# Editing a minibinder against a Bacteroidota host attachment protein

The binder covered an exposed strand edge on a host attachment protein from Bacteroidota, together with the neighboring helices and loops. This surface mixed aromatic and aliphatic side chains with polar and charged ones. All structures and effects on binding reported here were computed, not measured in an experiment.

Target sequence: MTTTKKLGIWMDHSSAYLIEYPIGPIEEIVTSKFTHEEKEQSLSKSEHLMHNKEQHEQAAFYKQLGDAIKNYEEVLLCGPTDAKQELYNLLREDHLFKNIKIDVEPADKLTDNQLHAFVRAHFSK

Starting sequence of the 73-residue minibinder: SNLTLKFKRQDNGNLMLTVYDARGRPLLIVNRVAAITEEQLEDIYQMLLRQYGGDERRARRALEIIKEARRRA

This is the structural model for those sequences.
Amino acid sequence: MTTTKKLGIWMDHSSAYLIEYPIGPIEEIVTSKFTHEEKEQSLSKSEHLMHNKEQHEQAAFYKQLGDAIKNYEEVLLCGPTDAKQELYNLLREDHLFKNIKIDVEPADKLTDNQLHAFVRAHFSK
Amino acid sequence: SNLTLKFKRQDNGNLMLTVYDARGRPLLIVNRVAAITEEQLEDIYQMLLRQYGGDERRARRALEIIKEARRRA
Repeated sequence: MTTTKKLGIWMDHSSAYLIEYPIGPIEEIVTSKFTHEEKEQSLSKSEHLMHNKEQHEQAAFYKQLGDAIKNYEEVLLCGPTDAKQELYNLLREDHLFKNIKIDVEPADKLTDNQLHAFVRAHFSK
Repeated sequence: SNLTLKFKRQDNGNLMLTVYDARGRPLLIVNRVAAITEEQLEDIYQMLLRQYGGDERRARRALEIIKEARRRA
């Protein structure tokens, strides 16, 4: 019997909260620092070929979510808008995500405690 | 435990925030910091508080960095 690495994401078009399940021990801290850091995006010399600037803005957000998702075996996407379905549709067309189980559920706004409970309940089925 | 707040200016001018836990895993991604509402700030505060084990001083300090970034965005 093996433990499956699982991720819950509550999202809308502008933000995403990411919660691993089961939560690992937080006391095992790898050294990192709280820092206030503002970085200018380094300018890429390659130009992006874009057909729609609105799609470019969402594509960067969804790409970062995809990068996080590819490290997991099961994923729950939830939230109150169509953003979760848009992301799902993009990921299912990408062979990199072929073996990741992705569920999509509606979820109105939740408090932090409610969100953790929602994710736990989903994966504990 | 320590969190990392990373801000990235996108090509379209939006300021993106990613919050990482001590293990370098993302906990929160906000595509447009300028659009964070007061309600969202409360939600972010609760997430920060959880990550700092209930340490309100640390959570408020991190939140103030986010609020300042919102004002500047």

Each trial modified the best design so far, and its edits were carried forward only if they improved on that design.

## Trial 1. A22I + E39A

Versus the starting design, the A22I + E39A variant was predicted to be an equally good binder. Binder loop position 22 made no steady target contact as either residue. In the binder's first helix, Ala39 gave up the packing and salt bridge that Glu39 had made with the target's Lys109, suggesting that this ion pair was dispensable.

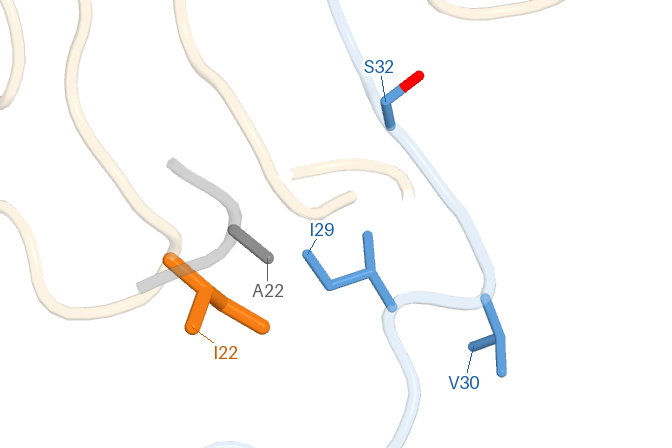
A22I near target Ile29, Val30 and Ser32, with the old side chain in gray, the new one in orange and target residues in blue. In every panel, a dashed line is a polar contact in that particular model; the text follows the consensus of the predictions, so the two can differ.

## Trial 2. L28E

L28E was predicted to be strongly destabilizing for binding. Leu28, in the binder's third strand, had packed against the target's Tyr17, and the glutamate variant could not be placed reliably on the target. Replacing a nonpolar contact with a partly buried charge was a plausible cause.

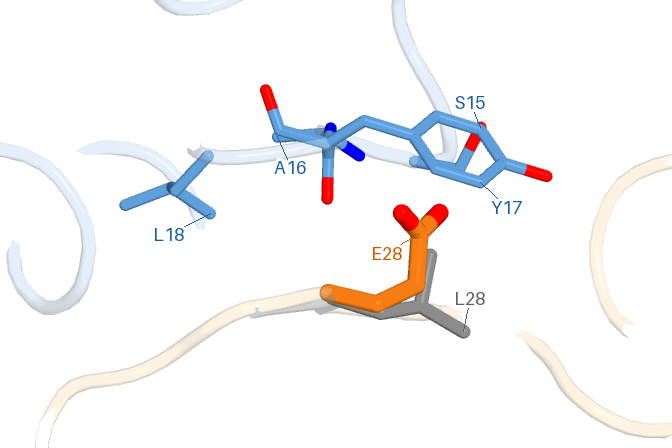
L28E beside target Ser15 to Leu18, with the variant overlaid on the earlier design's pose.

## Trial 3. L28F

L28F gave predicted binding indistinguishable from that of the best design so far. The binder's Phe28 kept leucine's contact with target Tyr17 and also reached Ser15. Taken with the glutamate result, this suggested that the position needed a hydrophobic side chain but gained nothing from a larger ring.

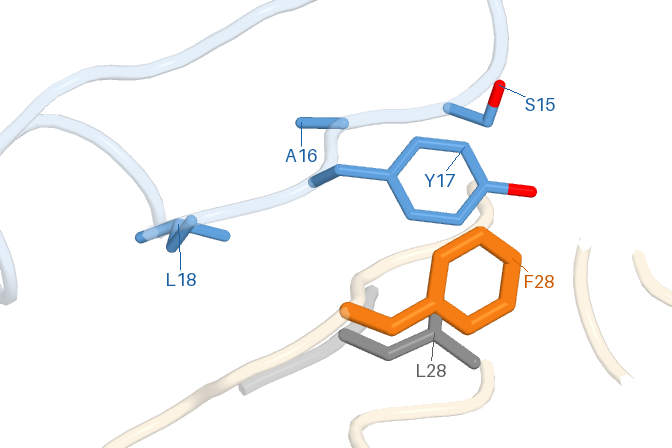
L28F beside target Ser15, Ala16, Tyr17 and Leu18.

## Trial 4. N31Y + Q46K

N31Y + Q46K compromised predicted affinity. In the loop after the binder's third strand, Tyr31 kept asparagine's backbone hydrogen bond to target Ser14 and its packing on Ser14 and Phe61, and added a hydrogen bond to the Glu57 backbone. Binder helix position 46 only grazed target Asp112 as either residue.

The pose moved, however. Binder Val30 gained packing on target Ser15, while binder Asn2 and Ile65 lost theirs on target Ser32 and Phe34, respectively. Accommodating the bulky ring may have disturbed these contacts, though neither edit was tested alone.

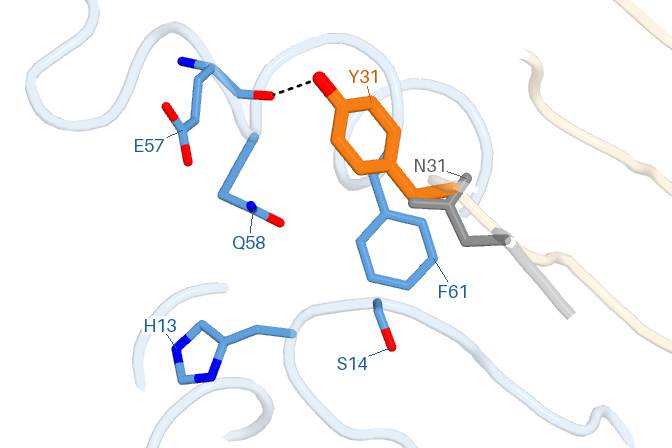
N31Y among target His13, Ser14, Glu57, Gln58 and Phe61.

## Trial 5. A22R + L27E

The A22R + L27E variant was predicted to bind far worse, and no dependable pose emerged. The binder's Ala22 had made no steady contact, whereas Leu27, in its third strand, had formed a backbone hydrogen bond with target Leu18. Glutamate can make the same bond, so any harm from L27E may have come from unsettling the strand. A contribution from Arg22 could not be excluded.

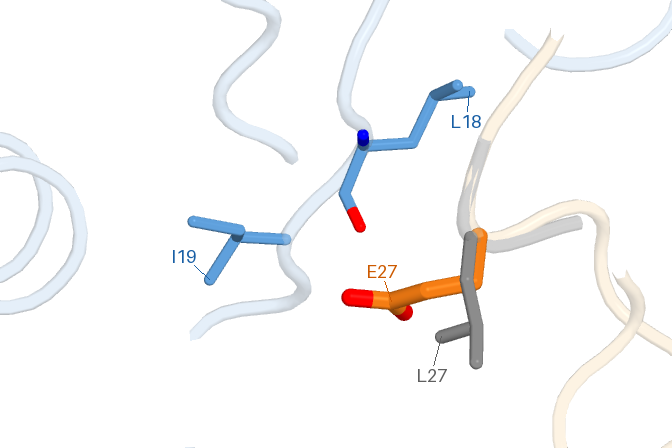
L27E near target Leu18 and Ile19, with the variant overlaid on the earlier design's pose.

## Trial 6. P26V

Versus the best design so far, P26V was predicted to be a much stronger binder, and it was carried forward. Pro26, in the loop entering the binder's third strand, had packed on target Leu18. Valine kept that contact and also reached Ala68 on a target helix. Elsewhere, binder Met16 gained packing on target Gln64, and binder Asn31 and Gln40 formed hydrogen bonds to target Gln58 and Ser14, respectively.

Valine is branched, nonpolar and suited to an extended backbone. It probably filled this hydrophobic patch better than proline and let the adjoining strand settle.

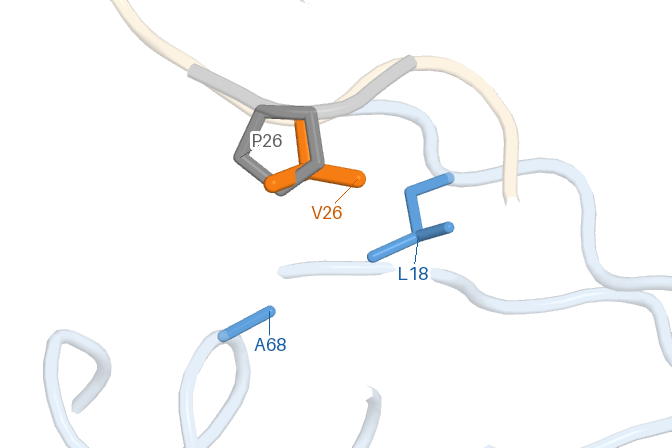
P26V against target Leu18 and Ala68.

## Trial 7. E39H + I65L

E39H + I65L was predicted to destabilize binding. The binder's His39 replaced the salt bridge to target Lys109 with a hydrogen bond and packing. In the binder's second helix, Leu65 lost the contact that isoleucine had made with target Phe34. The pose shifted, and binder Asn31 lost its bond to target Gln58. Because the salt bridge had seemed dispensable in trial 1, the lost Phe34 packing was a plausible but unproven cause.

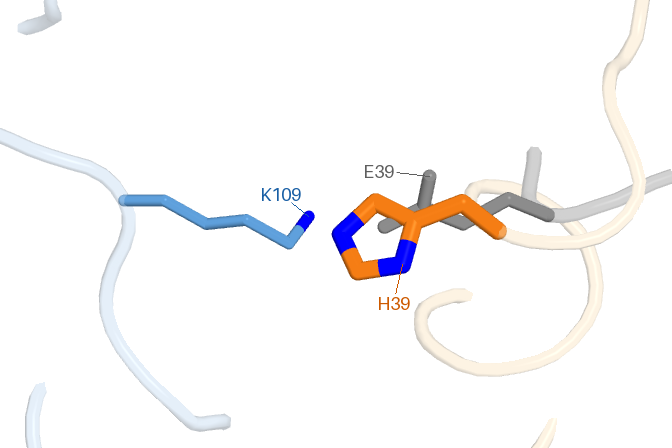
E39H beside target Lys109.

## Trial 8. R23M

R23M left predicted binding essentially unchanged. The binder's loop residue Arg23 had only brushed target Pro25, and methionine made no steady contact. The position apparently lay too far out for its charge to matter.

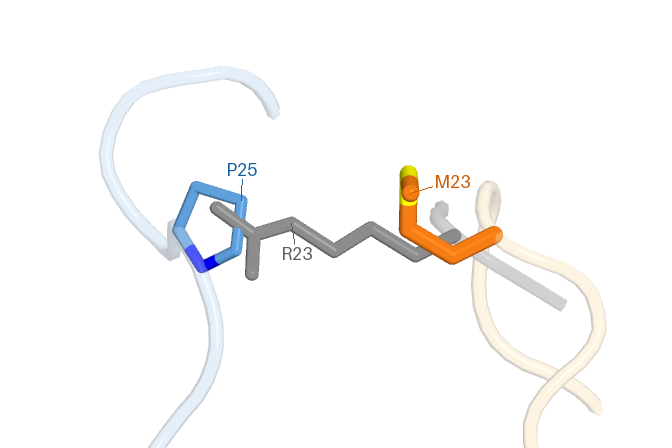
R23M near target Pro25.

## Trial 9. R50E

R50E severely compromised predicted affinity. Arg50, in the binder's first helix, had formed a salt bridge with target Asp112 and a hydrogen bond with Asn113, and had packed on Asp112 and His116. Glutamate lost these interactions and put a negative charge beside Asp112, and the pose shifted. Lost contacts and repulsion probably both contributed.

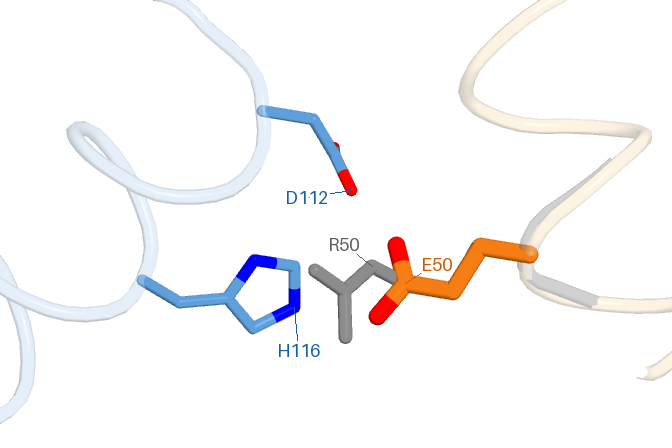
R50E near target Asp112 and His116, with the old binder overlaid on the new pose.

## Trial 10. L5M + I29F

The L5M + I29F variant was predicted to bind far worse and had no reliable bound pose. Leu5, in the binder's first strand, had made a backbone hydrogen bond with target Thr35. Ile29, in its third strand, had paired with the backbone of target Ala16 and nestled among Leu18, Phe61, Gln64 and Leu65. A rigid phenyl ring may have been too large for that pocket, although the effect of Met5 was not separated.

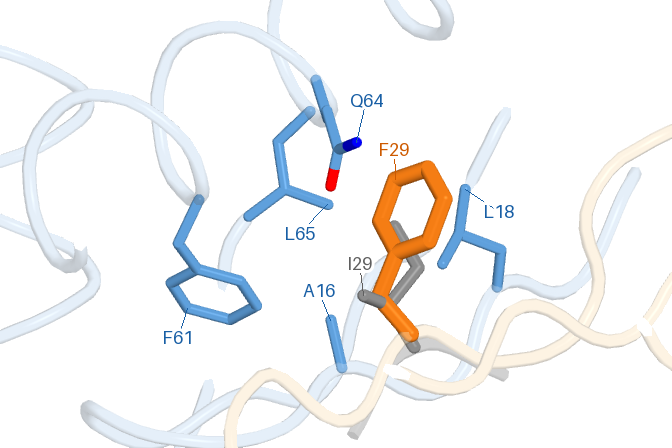
I29F among target Ala16, Leu18, Phe61, Gln64 and Leu65.

## Trial 11. Q10E + Y52W

Versus the best design so far, Q10E + Y52W was predicted to be an equally good binder. In the binder's first strand, Glu10 packed on target Ala60, which glutamine had only skimmed. In its first helix, Trp52 reached target Val30, where tyrosine had made no steady contact. Binder Asn31 also gained a hydrogen bond to the target's His13 backbone. The added contacts did not account for the unchanged outcome.

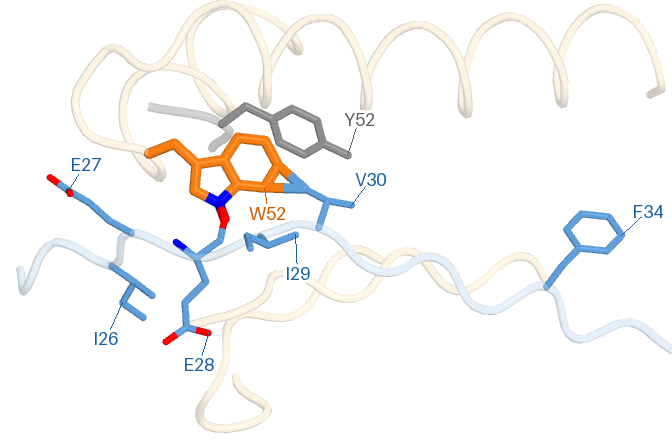
Y52W near target Ile26 to Val30 and Phe34.

## Trial 12. E39K + D43N

E39K + D43N was predicted to be strongly destabilizing for binding. Both acidic residues in the binder's first helix had formed salt bridges with target Lys109. Lys39 now placed a like charge near it, while Asn43 packed on target Tyr17 instead.

In the shifted pose, binder Asn12, Ile44 and Gln46 gained contacts, but binder Met16, Ile29 and Asn31 lost those with target Gln64, Leu18 and Gln58, respectively. Removing both acids while adding a positive charge probably made this helix a poor partner for Lys109.

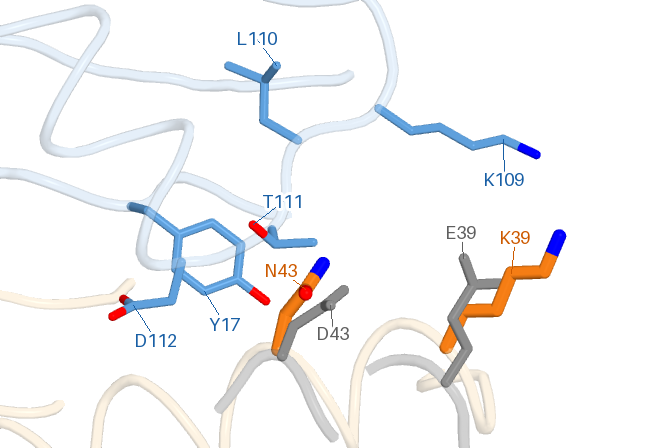
D43N + E39K near target Tyr17 and Lys109 to Asp112.

## Trial 13. D11Y + V30H

D11Y + V30H gave looser predicted binding than the best design so far. The binder's loop residue Asp11 had packed on target His56, whereas tyrosine only grazed His48, Leu49 and Met50. In the binder's third strand, His30 packed on target Ser15, which valine had scarcely reached.

The pose moved, and although binder Asn31 gained a bond to the target's His13 backbone, the contacts that had appeared at binder Met16, Asn31 and Gln40 with P26V were lost. Either larger side chain could have displaced the binder.

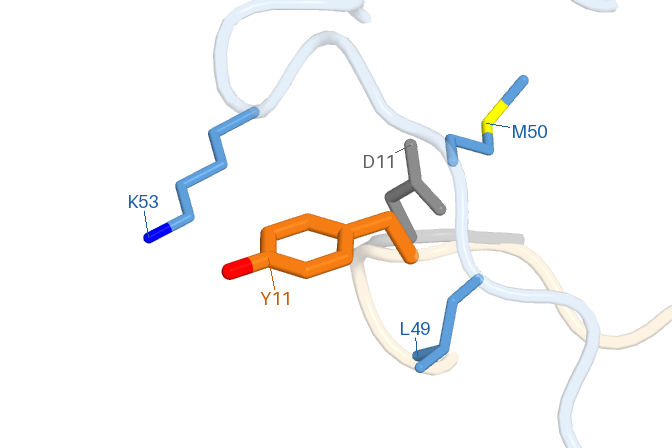
D11Y near target Leu49, Met50 and Lys53, with the old binder overlaid on the new pose.

## Trial 14. T18I + V30P

T18I + V30P sharply reduced predicted affinity, leaving no trustworthy pose. Thr18, in the binder's second strand, had hydrogen-bonded to target Gln64, and binder Val30 had lightly touched target Ser14 and Ser15. Isoleucine lacks threonine's hydroxyl. Proline lacks a backbone NH and could have distorted the strand between binder Ile29 and Asn31, both paired with the target backbone. This trial could not separate the two effects.

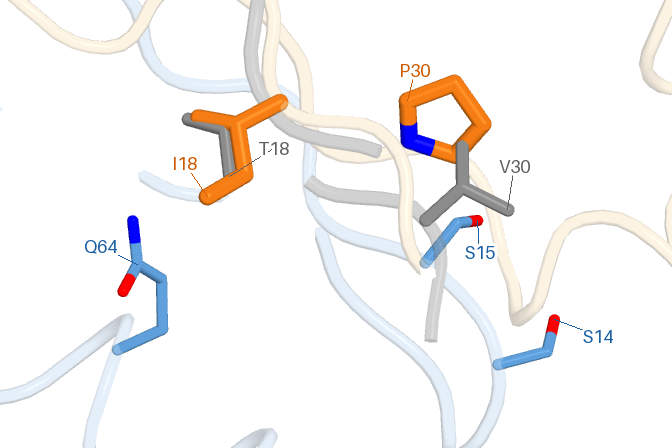
T18I + V30P near target Ser14, Ser15 and Gln64, with the variant overlaid on the earlier design's pose.

## Trial 15. S1L + R25L

The S1L + R25L variant was predicted to bind worse. At the binder's N-terminus, Leu1 gained packing and a backbone hydrogen bond with target Thr35, where serine had made no steady contact. In a binder loop, Leu25 gave up arginine's packing and salt bridge with target Glu20, only skimming Glu20 and Tyr72.

The pose shifted, binder Arg23 took over the salt bridge, and binder Arg50 lost its packing on target Asp112. The substitute ion pair apparently did not make up for the rearrangement.

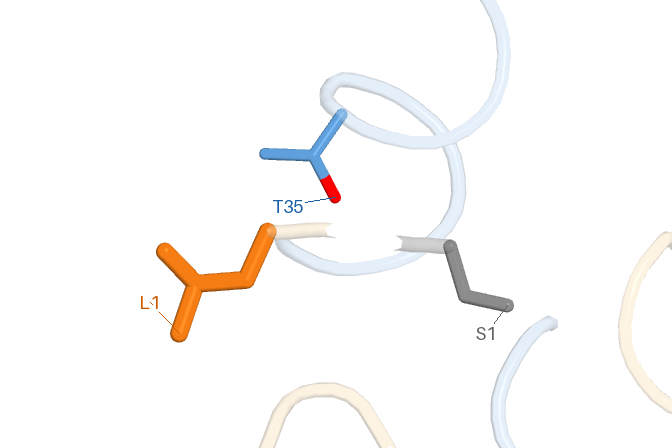
S1L beside target Thr35, with the old binder overlaid on the new pose.

## Trial 16. T18I + M47F

Versus the best design so far, T18I + M47F was predicted to be the stronger binder, and both edits were carried forward. The binder's Ile18 packed on target Gln64 in place of threonine's hydrogen bond. In the binder's first helix, Met47 had only grazed target Asp112, whereas phenylalanine packed on Tyr17. Binder Ile29 lost its contact with target Leu18.

The added nonpolar packing probably explained the gain, though neither edit could be credited alone. Its tolerance of Ile18 also pointed to proline as the likelier problem in trial 14.

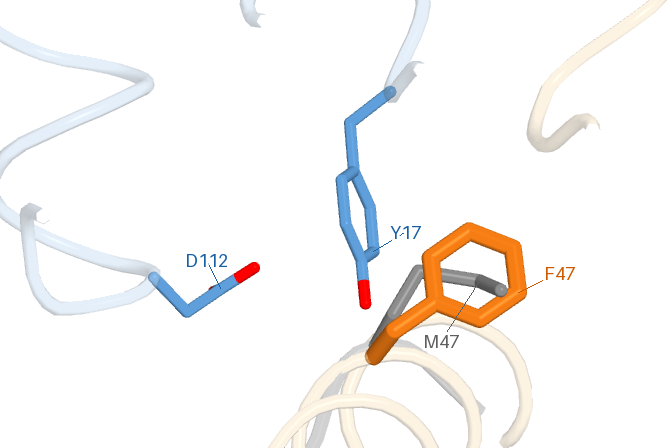
M47F near target Tyr17 and Asp112.

## Trial 17. E39R + A69M

E39R + A69M was predicted to destabilize binding. The binder's Arg39 replaced the salt bridge to target Lys109 with a nearby like charge. Position 69, in the binder's second helix, made no steady contact as either residue. Repulsion was the likelier explanation, consistent with the lysine and alanine variants at position 39, although Met69 could have acted indirectly.

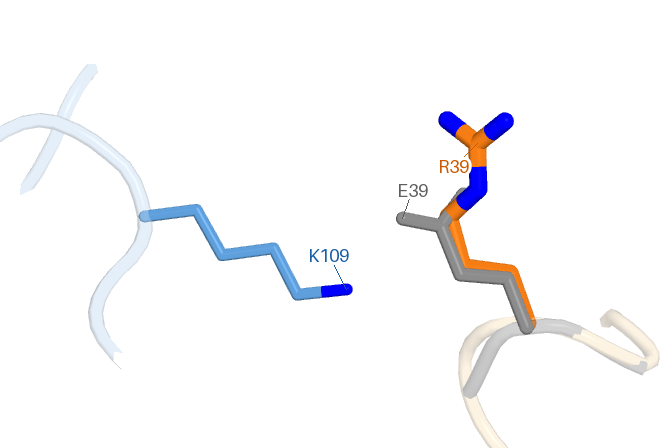
E39R beside target Lys109.

## The resulting design

The best design overall carried T18I + P26V + M47F. It was predicted to bind far better than the starting design, with a confidently modelled interface.

Final sequence: SNLTLKFKRQDNGNLMLIVYDARGRVLLIVNRVAAITEEQLEDIYQFLLRQYGGDERRARRALEIIKEARRRA

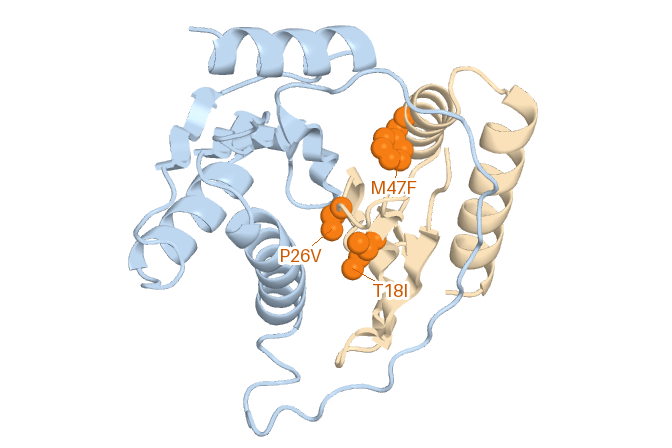
The whole final complex, with the target in pale blue, the binder in pale orange and side chains that differ from the start as orange spheres.

## What the predictions favor

The predictions favored an intact binder strand, with Leu27, Ile29 and Asn31 pairing with the backbone of target Leu18, Ala16 and Ser14. Nonpolar packing surrounded it: binder Val26 on target Leu18 and Ala68, leucine or phenylalanine at binder position 28 on target Tyr17, and binder Ile29 on target Phe61, Gln64 and Leu65. Binder Ile18 and Phe47 were favored as a pair, while Leu5 and Ile65 covered target Phe34.

Around this core, the predictions favored complementary charge, most clearly binder Arg50 opposite target Asp112. Less direct evidence supported binder Arg25 near target Glu20 and an acidic helix face near target Lys109, where binder Asp43 was retained and position 39 accepted alanine.

The clearest things to avoid were glutamate at binder positions 28 and 50. Paired edits also argued, less certainly, against glutamate at 27, proline at 30, large rings at 29 or 31, and positive charge at 39.